# Shaping a two-helix binder against NusB

A phenylalanine sits on a loop of the transcription antitermination protein NusB from Hyphomicrobiales, beside a helical surface dotted with alanines. This site is the target of an 82-residue minibinder. All structures and binding outcomes here are computed, not measured.

Target sequence: MTTPRRPPVARSAARLGAVQALYQMDVASSDVGETMAQFSSRAQGDNFENGDCGEADYKHLRLVAEGAVREQALLDPALDAILDKEWPLHRLDVTVRSILRAAAFEIYFMDKVPSRVALSEYVDVADAFFDGGDEPRFINGVLNTLARNRRPEEFTA

Starting binder: QEREKEFEETIEEVKKDFKEWSEKMKKYMKKKIEDAVDDDGGDDDDSVEYAIKFMELMLDQLEDDREKVIEKLKKKKKEEAQ

A model of the two together, with the target as the first chain:
């Protein structure tokens, strides 16, 4: 098995941006429309001259953040089914929960993204935010199980 | 008083949490950008440029969110004091 090329750094930034949007909505108790309107206004106001790369990557951020909220009624129970009963999704650290929700949306609904790419990318976010902690391994286990449940064909030999 | 001290501690905790999140985001993005520039791998100049703009956008957005959270807490405290 060959190691796939890593996503362009702009796509990694877009994924982090989706995690941040979910984090902000949670800590501020704000709705997705308000939060994403501010992101969109700032993205347009930055005068980005190269539209193809930047536009598609910002679209990915928007799709994941809005999609995770829109599909929360489906995704949260799917995550909770994997989690320990004593530690449901809502008891987890806000950042851990935000990473799981963003990753879960990609795994469930973004068929063109291989689950191993989404897993690797969101675990990299966890590694950065939880330096030396157990959270990245925990997130990797949950997302691996979620991906195996949702896309079993990707895990067959 | 005890209520005022608890409120000030809550505000400082919010500031600390946002600051920590901001610093970890900056570390992550700077490392990803540095690796992309050094590796000369699959990233082009436009992807690096856009990632830098993403980081700037995310920092501004995070600052606004922090201020919103703090203002909500101050408004709630003022209403409770009547």
């Amino acid at each position: 098995m060959t190691t796939p090329r890593r996503p362009p750094v702009a796509r990694s930034a877009a994924r982090l941006g989706a995690v941040q949007a979910l984090y902000q909505m949670d800590v501020a108790s704000s709705d997705v429309g308000e939060t994403m309107a501010q992101f969109s206004s700032r993205a347009q106001g930055d005068n980005f001259e190269n539209g193809d790369c930047g536009e598609a990557d910002y679209k990915h951020l928007r799709l994941v953040a809005e999609g995770a909220v829109r599909e929360q009624a489906l995704l949260d129970p799917a995550l909770d089914a994997i989690l320990d009963k004593e530690w449901p999704l809502h008891r987890l650290d806000v950042t851990v929960r935000s990473i799981l929700r963003a990753a879960a949306f990609e795994i469930y609904f973004m068929d063109k993204v291989p689950s191993r790419v989404a897993l690797s990318e969101y675990v990299d976010v966890a590694d950065a935010f939880f330096d030396g902690g157990d959270e990245p391994r925990f997130i990797n286990g949950v997302l691996n199980t979620l991906a195996r449940n949702r896309r079993p064909e990707e895990f067959t030999a | 008083q005890e209520r005022e001290k608890e409120f000030e501690e809550t505000i400082e905790e919010v500031k600390k949490d946002f600051k920590e999140w901001s610093e970890k985001m900056k570390k992550y993005m700077k490392k990803k950008i540095e690796d992309a520039v050094d590796d000369d791998g699959g990233d082009d100049d436009d992807s690096v440029e856009y990632a830098i703009k993403f980081m700037e956008l995310m920092l501004d957005q995070l600052e606004d969110d922090r201020e919103k959270v703090i203002e909500k807490l101050k408004k709630k405290k003022k209403e409770e004091a009547q």

Each variant is built on the working design, the best so far, and compared with it. Substitutions are always in the binder, and the residues they contact belong to the target.

## Phe18 to Leu, Glu49 to Asp

Problem: Phe18, in the first helix, packs against target Val27; Glu49, in the second, has no lasting contact. Are Leu18 and Asp49 worth keeping for binding?

Solution: No, predicted binding declines. Leu18 shifts to target Tyr23, and Asp49 still touches nothing steadily. Losing the broad aromatic ring is the likelier cause.

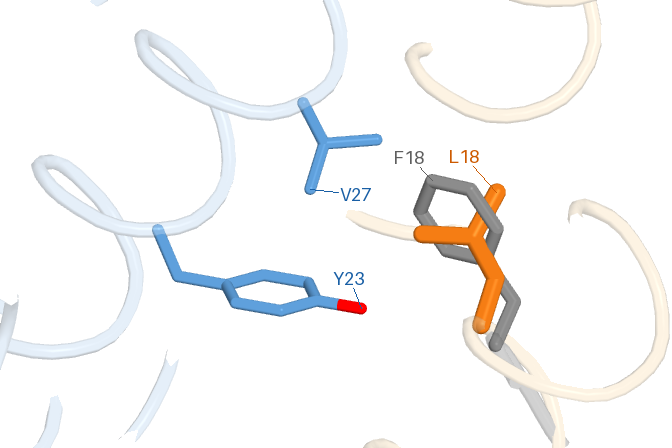
Phe18 to Leu near target Tyr23 and Val27, with the old side chain gray, the new one orange and the target blue. In every panel, a dashed line is a polar contact in that particular model; the discussion ignores those that don't recur across predictions.

## Gln61 to Pro, Asp65 to His

Problem: In the second helix, Gln61 hydrogen-bonds to target Gln38, Arg42 and the Thr35 backbone, while Asp65 touches Gln24. Is the effect of Pro61 and His65 on affinity positive, negative or null?

Solution: Strongly negative, as modelled. His65 adds target Ala28, but Pro61 only packs, losing those hydrogen bonds. Proline probably also distorts the helix.

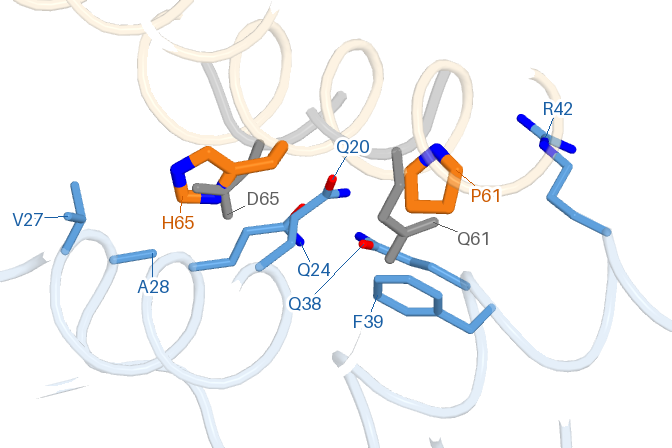
Gln61 to Pro and Asp65 to His near target Gln24, Gln38 and Arg42.

## Trp21 to Leu, Lys72 to Arg

Problem: Trp21 packs on target Gln20, Tyr23 and Phe129 and hydrogen-bonds to Thr95; Lys72 bonds to the Ala28 backbone. Give a verdict on Leu21 and Arg72: tighter, looser or the same?

Solution: Looser, by prediction. Arg72 adds a bond to the target's Val27 backbone, but Leu21 loses Gln20 and Thr95. Tryptophan's large ring and hydrogen-bond donor are probably missed.

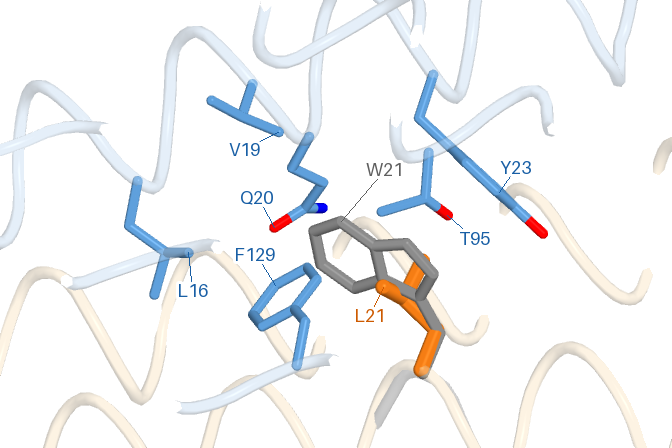
Trp21 to Leu near target Gln20, Tyr23, Thr95 and Phe129.

## Tyr28 to Ser, Asp46 to Ser

Problem: Tyr28 lies against target Leu16, Asp124, Val125 and Ala128; Asp46 has no stable partner. Would you expect serine at both positions to loosen the hold?

Solution: Yes, the predicted hold loosens. Ser28 only grazes target Leu16 and Ala128, and Ser46 stays unengaged. Serine seems too small to cover this largely nonpolar patch.

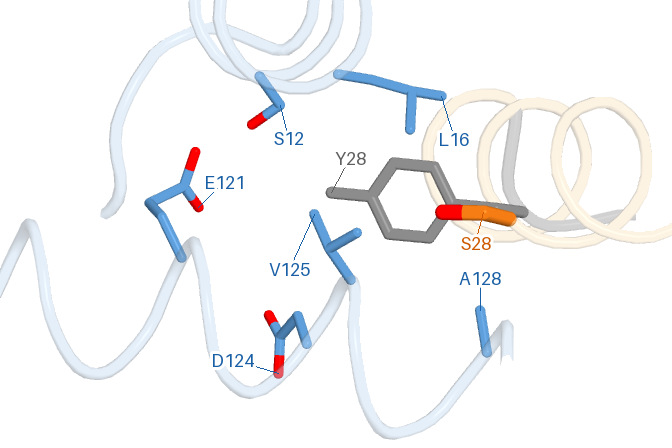
Tyr28 to Ser near target Leu16, Asp124, Val125 and Ala128.

## Trp21 to Glu, Tyr50 to Met

Problem: Trp21 spans target Tyr23, Phe129 and Thr95, while Tyr50 rests on the loop residues Phe48 and Gly54. Does a variant with Glu21 and Met50 gain or lose affinity?

Solution: It loses predicted affinity. Met50 keeps the loop contacts and adds target Ala10, but Glu21 retains only Tyr23. A carboxylate is probably a poor fit among aromatic rings.

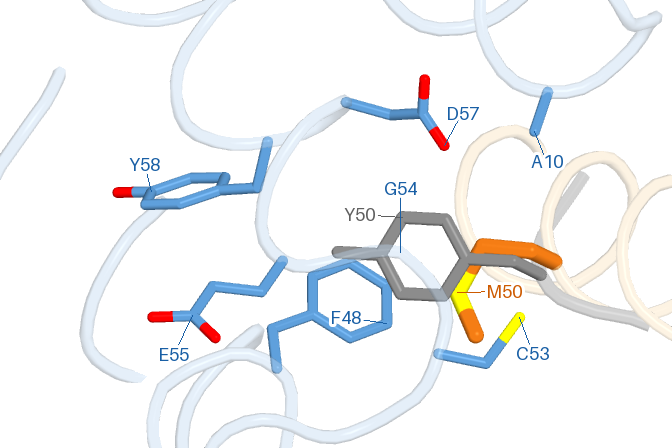
Tyr50 to Met near target Ala10, Phe48 and Gly54.

## Asp60 to Ala, Leu62 to Gln

Problem: Asp60 touches target Arg42, and Leu62 packs on Gln20 and Tyr23. Would Ala60 and Gln62 be worth adopting?

Solution: Not especially; computed binding barely changes. Ala60 still touches target Arg42, and Gln62 trades packing for a hydrogen bond to Gln20, perhaps an even exchange.

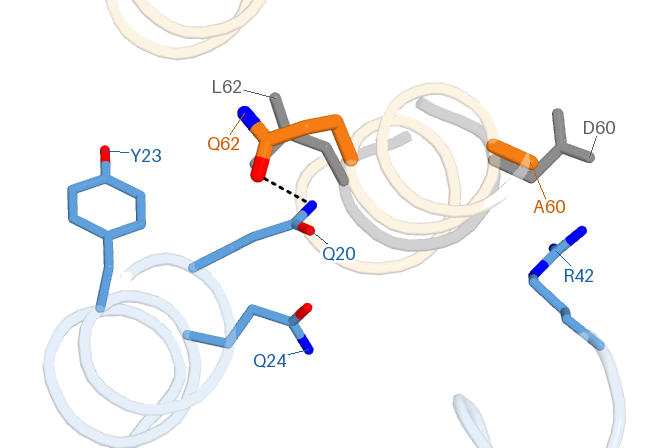
Leu62 to Gln and Asp60 to Ala near target Gln20, Tyr23 and Arg42.

## Glu49 to Arg, Ala51 to Phe

Problem: Glu49 has no steady partner, and Ala51 touches target Val9. Do Arg49 and Phe51 have a positive, negative or null effect?

Solution: Essentially null, in the prediction. Arg49 finds no partner. Phe51 adds target Ala10 and Ala13, but binder Met29 loses Ala13 and Leu16, which may cancel the gain.

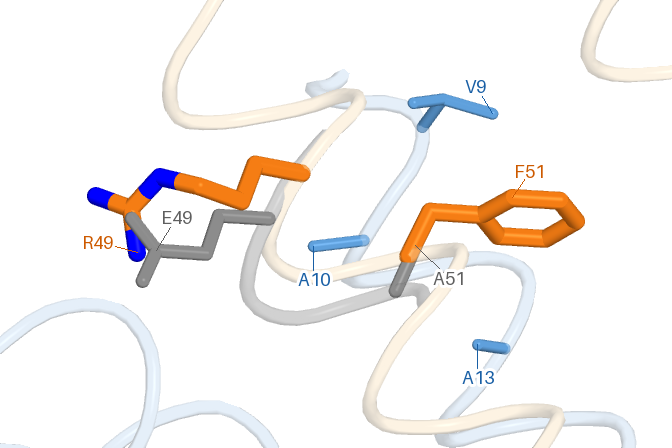
Ala51 to Phe and Glu49 to Arg, with target Val9, Ala10 and Ala13.

## Tyr28 to Phe, Met58 to Leu

Problem: Tyr28 covers the patch around target Leu16 and Val125; Met58 packs on Leu16, Gly17 and Gln20. Is binding tighter, looser or the same with Phe28 and Leu58?

Solution: Tighter, as computed, and this becomes the working design. Phe28 keeps the patch and adds target Ser12, while Leu58 packs on Gly17 and Phe39. Shedding a hydroxyl may suit the nonpolar surface, though either substitution could be responsible.

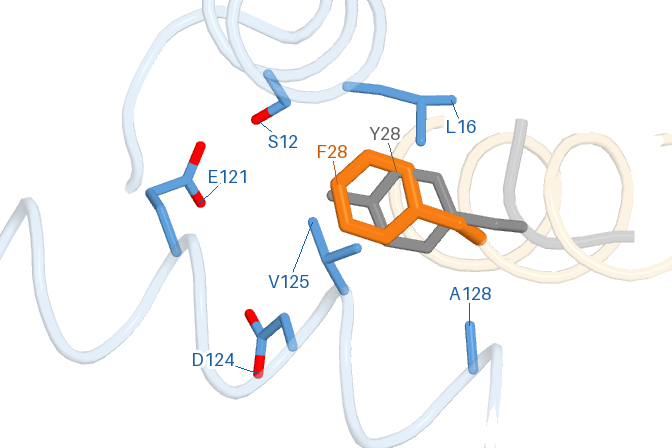
Tyr28 to Phe near target Ser12, Leu16, Val125 and Ala128.

## Gln61 to Arg, Lys68 to Val

Problem: Gln61 hydrogen-bonds to target Gln38 and Arg42, and Lys68 forms a salt bridge with Glu34. Should Arg61 and Val68 loosen the hold?

Solution: Yes, it loosens in the model. Arg61 keeps target Gln38 but loses Arg42, possibly through charge repulsion. Val68 only brushes the surface and cannot form the salt bridge.

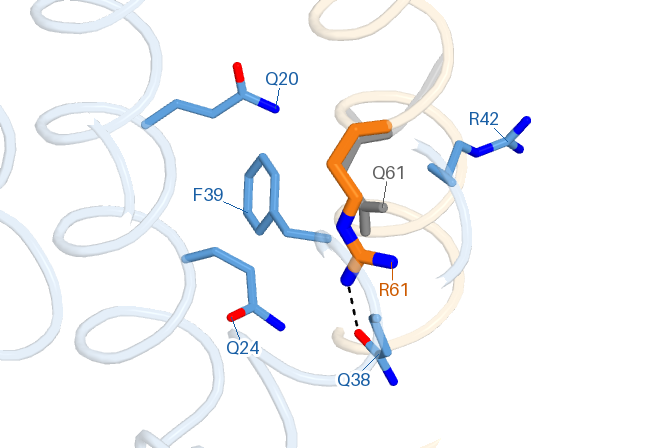
Gln61 to Arg near target Gln38, Phe39 and Arg42.

## Asp17 to Thr, Asp65 to Leu

Problem: Asp17 grazes target Tyr23; Asp65 now hydrogen-bonds to Gln20 and touches Gln24. Do Thr17 and Leu65 gain or lose affinity?

Solution: Neither; predicted affinity is about level. Thr17 stays peripheral, while Leu65 packs on target Tyr23 and Gln24, plausibly making up for the lost hydrogen bond.

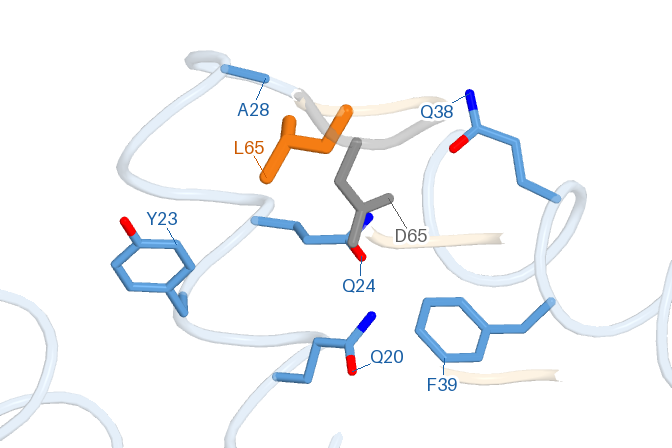
Asp65 to Leu near target Gln20, Tyr23 and Gln24.

## Asp17 to Phe, Phe18 to Leu

Problem: Asp17 skims target Tyr23, against which Phe18 now packs. Would Phe17 and Leu18 be worth keeping?

Solution: No, predicted binding falls sharply. Phe17 takes over target Tyr23, Leu18 disengages, and binder Trp21 loses its bond to Thr95. A ring at 17 apparently cannot replace one at 18.

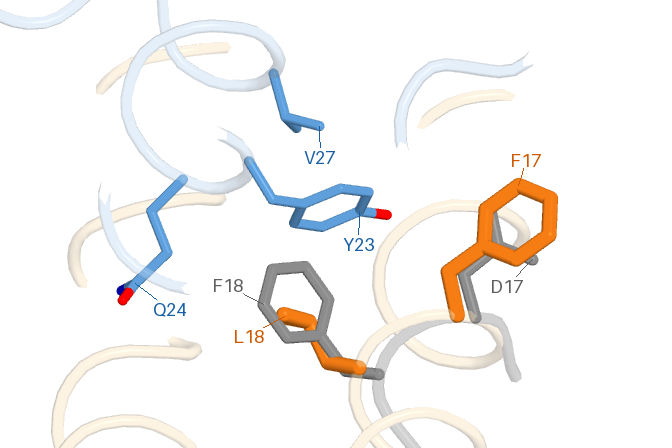
Phe18 to Leu and Asp17 to Phe near target Tyr23 and Val27.

## Phe54 to Val, Lys68 to Phe

Problem: Phe54 nestles among target Ala13, Ala14, Asp57, Tyr58 and Leu61; Lys68 pairs with Glu34. Is the effect of Val54 and Phe68 positive, negative or null?

Solution: Negative, as computed. Val54 reaches only target Ala13, and Phe68 exchanges the salt bridge for packing on Ala28. An underfilled pocket and the lost charge could both contribute.

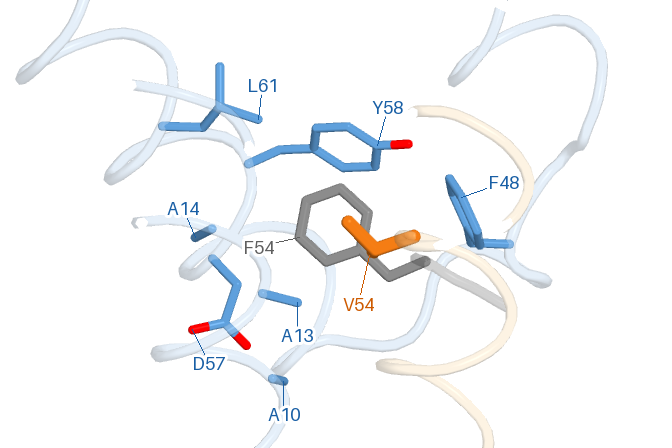
Phe54 to Val near target Ala13, Ala14, Tyr58 and Leu61.

## Phe54 to Leu, Lys68 to Pro

Problem: Phe54 reaches from target Ala13 to Tyr58 and Leu61, and Lys68 pairs with Glu34. What is the verdict on Leu54 and Pro68: tighter, looser or the same?

Solution: Predicted binding is looser. Leu54 touches target Ala13 and Ala14 but seems too short for the rest of the pocket. Pro68 loses contact and may bend the helix, so neither effect is isolated.

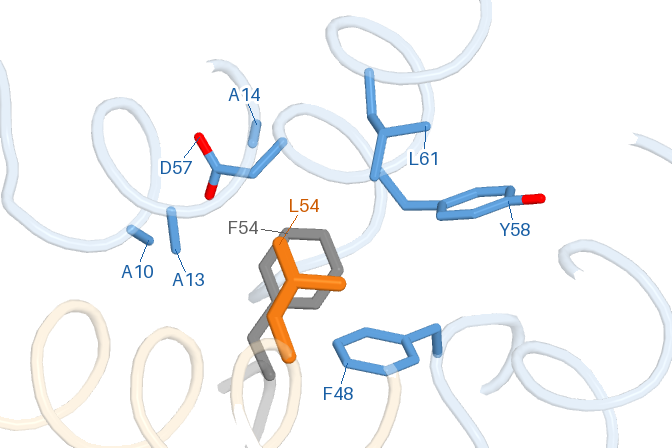
Phe54 to Leu near target Ala13, Ala14, Tyr58 and Leu61.

## Phe18 to Leu, Phe28 to Tyr

Problem: Phe18 packs on target Tyr23, and Phe28 covers the patch from Ser12 to Ala128. Would you expect Leu18 and Tyr28 to loosen the hold?

Solution: Yes, the modelled hold loosens greatly. Leu18 keeps target Tyr23, and Tyr28 gives up Ser12, changes too modest to explain so large a drop. Leu18 has accompanied earlier declines, so the hydroxyl cannot take all the blame.

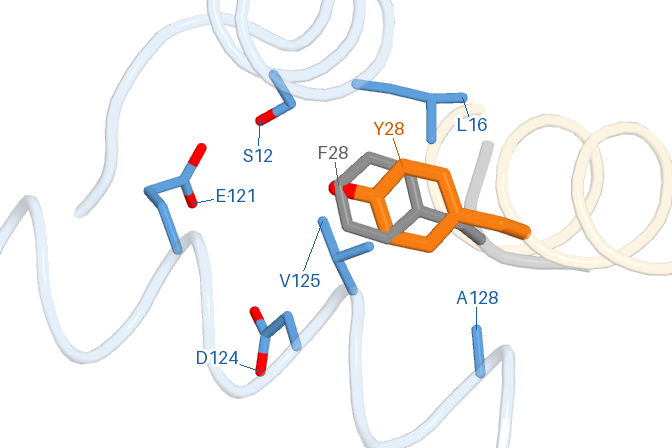
Phe28 to Tyr near target Ser12, Leu16, Val125 and Ala128.

## Ala51 to Gly, Leu57 to Phe

Problem: Ala51 touches target Val9 and Ala10; Leu57 packs on Arg42, Ala43 and Phe48. Does affinity rise or fall with Gly51 and Phe57?

Solution: Predicted affinity rises, and both substitutions join the working design. Gly51 makes only glancing contact, while Phe57 keeps leucine's partners and adds target Tyr58. Binder Phe54 also gains target Phe48. A fuller aromatic cluster is a plausible reason, although glycine may contribute.

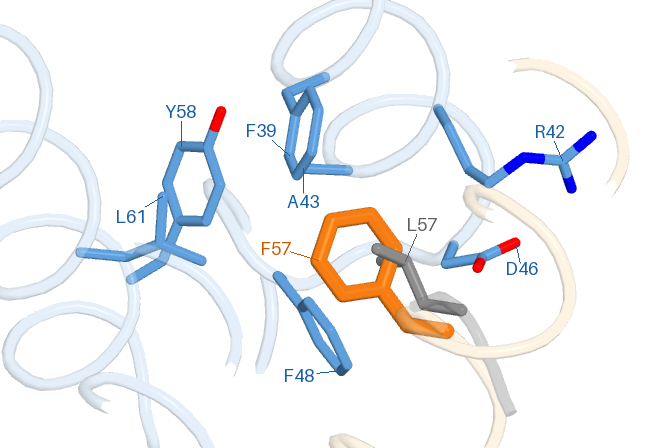
Leu57 to Phe near target Arg42, Ala43, Phe48 and Tyr58.

## Ala36 to Met, Lys53 to Arg

Problem: Ala36, late in the first helix, skims target Arg6 and Val9; Lys53 grazes Phe48. Are Met36 and Arg53 worth adopting?

Solution: No, computed binding declines steeply. Met36 packs on target Pro8 and Val9, and Arg53 bonds to the Asn47 backbone. These gains do not explain the result, but binder Leu58 loses Leu16 and its bond to Gln20, suggesting a disturbed central fit.

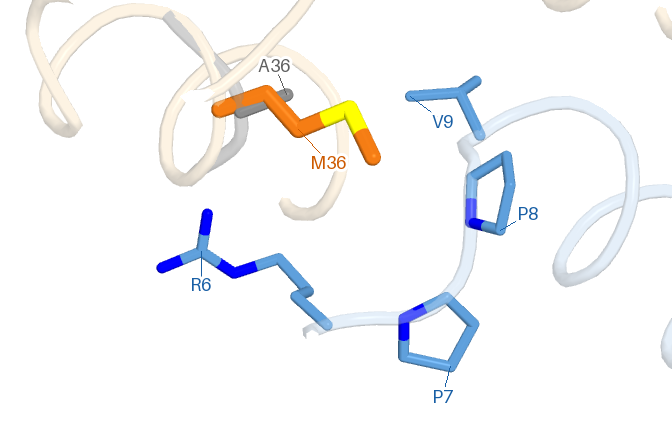
Ala36 to Met near target Arg6, Pro8 and Val9.

## Met25 to Arg, Phe57 to Val

Problem: Met25 packs on target Leu16 and Gln20; Phe57 meets Arg42, Ala43, Phe48 and Tyr58. Is the effect of Arg25 and Val57 positive, negative or null?

Solution: Strongly negative, by prediction. Arg25 keeps only target Leu16, putting a charge by a nonpolar surface, and Val57 touches just Asp46 and Phe48. Both the charge and the shrunken cluster probably cost something.

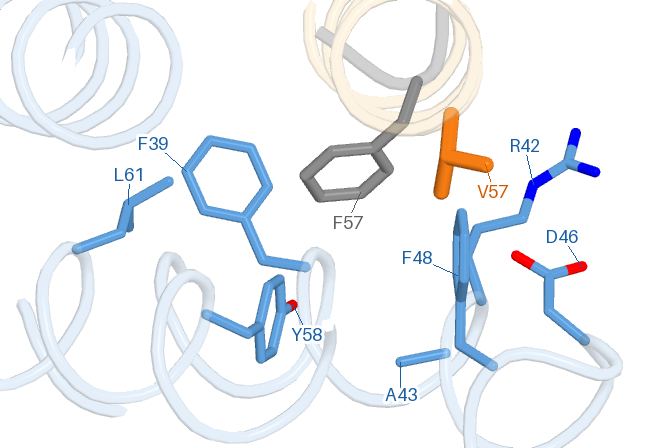
Phe57 to Val near target Arg42, Asp46, Phe48 and Tyr58.

## Phe18 to Tyr, Met29 to Ala

Problem: Phe18 rests on target Tyr23, and Met29 on Ala13 and Leu16. Do Tyr18 and Ala29 make binding tighter, looser or the same?

Solution: About the same, as modelled. Tyr18 moves to target Val27, and Ala29 loses contact. Keeping a ring at 18 may suffice, and binder Met55, now touching Ala13, may cover for Met29.

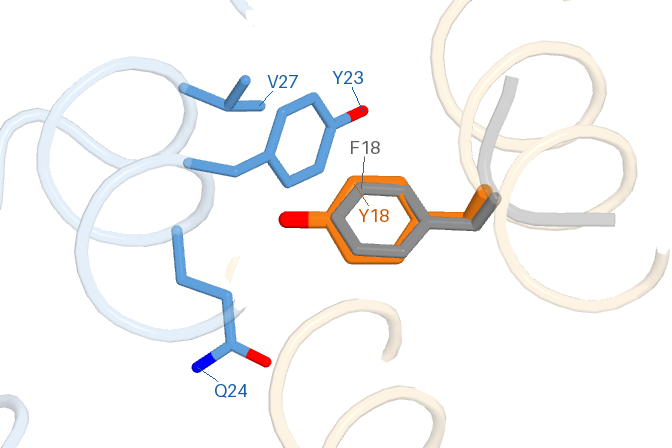
Phe18 to Tyr near target Tyr23 and Val27.

## What the predictions favor

The best design carries Tyr28 to Phe, Ala51 to Gly, Leu57 to Phe and Met58 to Leu. It is predicted to bind far better than the start, with a confidently modelled interface.

Final binder: QEREKEFEETIEEVKKDFKEWSEKMKKFMKKKIEDAVDDDGGDDDDSVEYGIKFMEFLLDQLEDDREKVIEKLKKKKKEEAQ

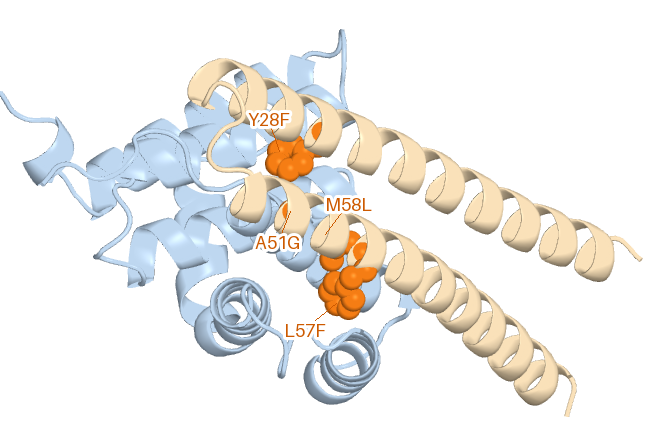
The final complex, with the target pale blue, the binder pale orange and the changed side chains as orange spheres.

The predictions favor aromatic side chains on both helices, although paired substitutions leave individual contributions uncertain. On the first, they favor Phe or Tyr at 18 beside target Tyr23 and Val27, Trp21 between Phe129 and Thr95, and Phe28 over Leu16 and Val125. On the second, Phe54 and Phe57 gather around target Phe48 and Tyr58, with Leu58 against Gly17.

Among polar residues, they favor neutral Gln61 by target Phe39 and Lys68 opposite Glu34. Binder positions 29, 49, 51, 60, 62 and 65 appear more forgiving.

They argue against shrinking the aromatic anchors, placing charges at 21, 25 or 61, putting proline in the second helix, and enlarging 36 and 53 together, where new edge contacts come with losses at the center.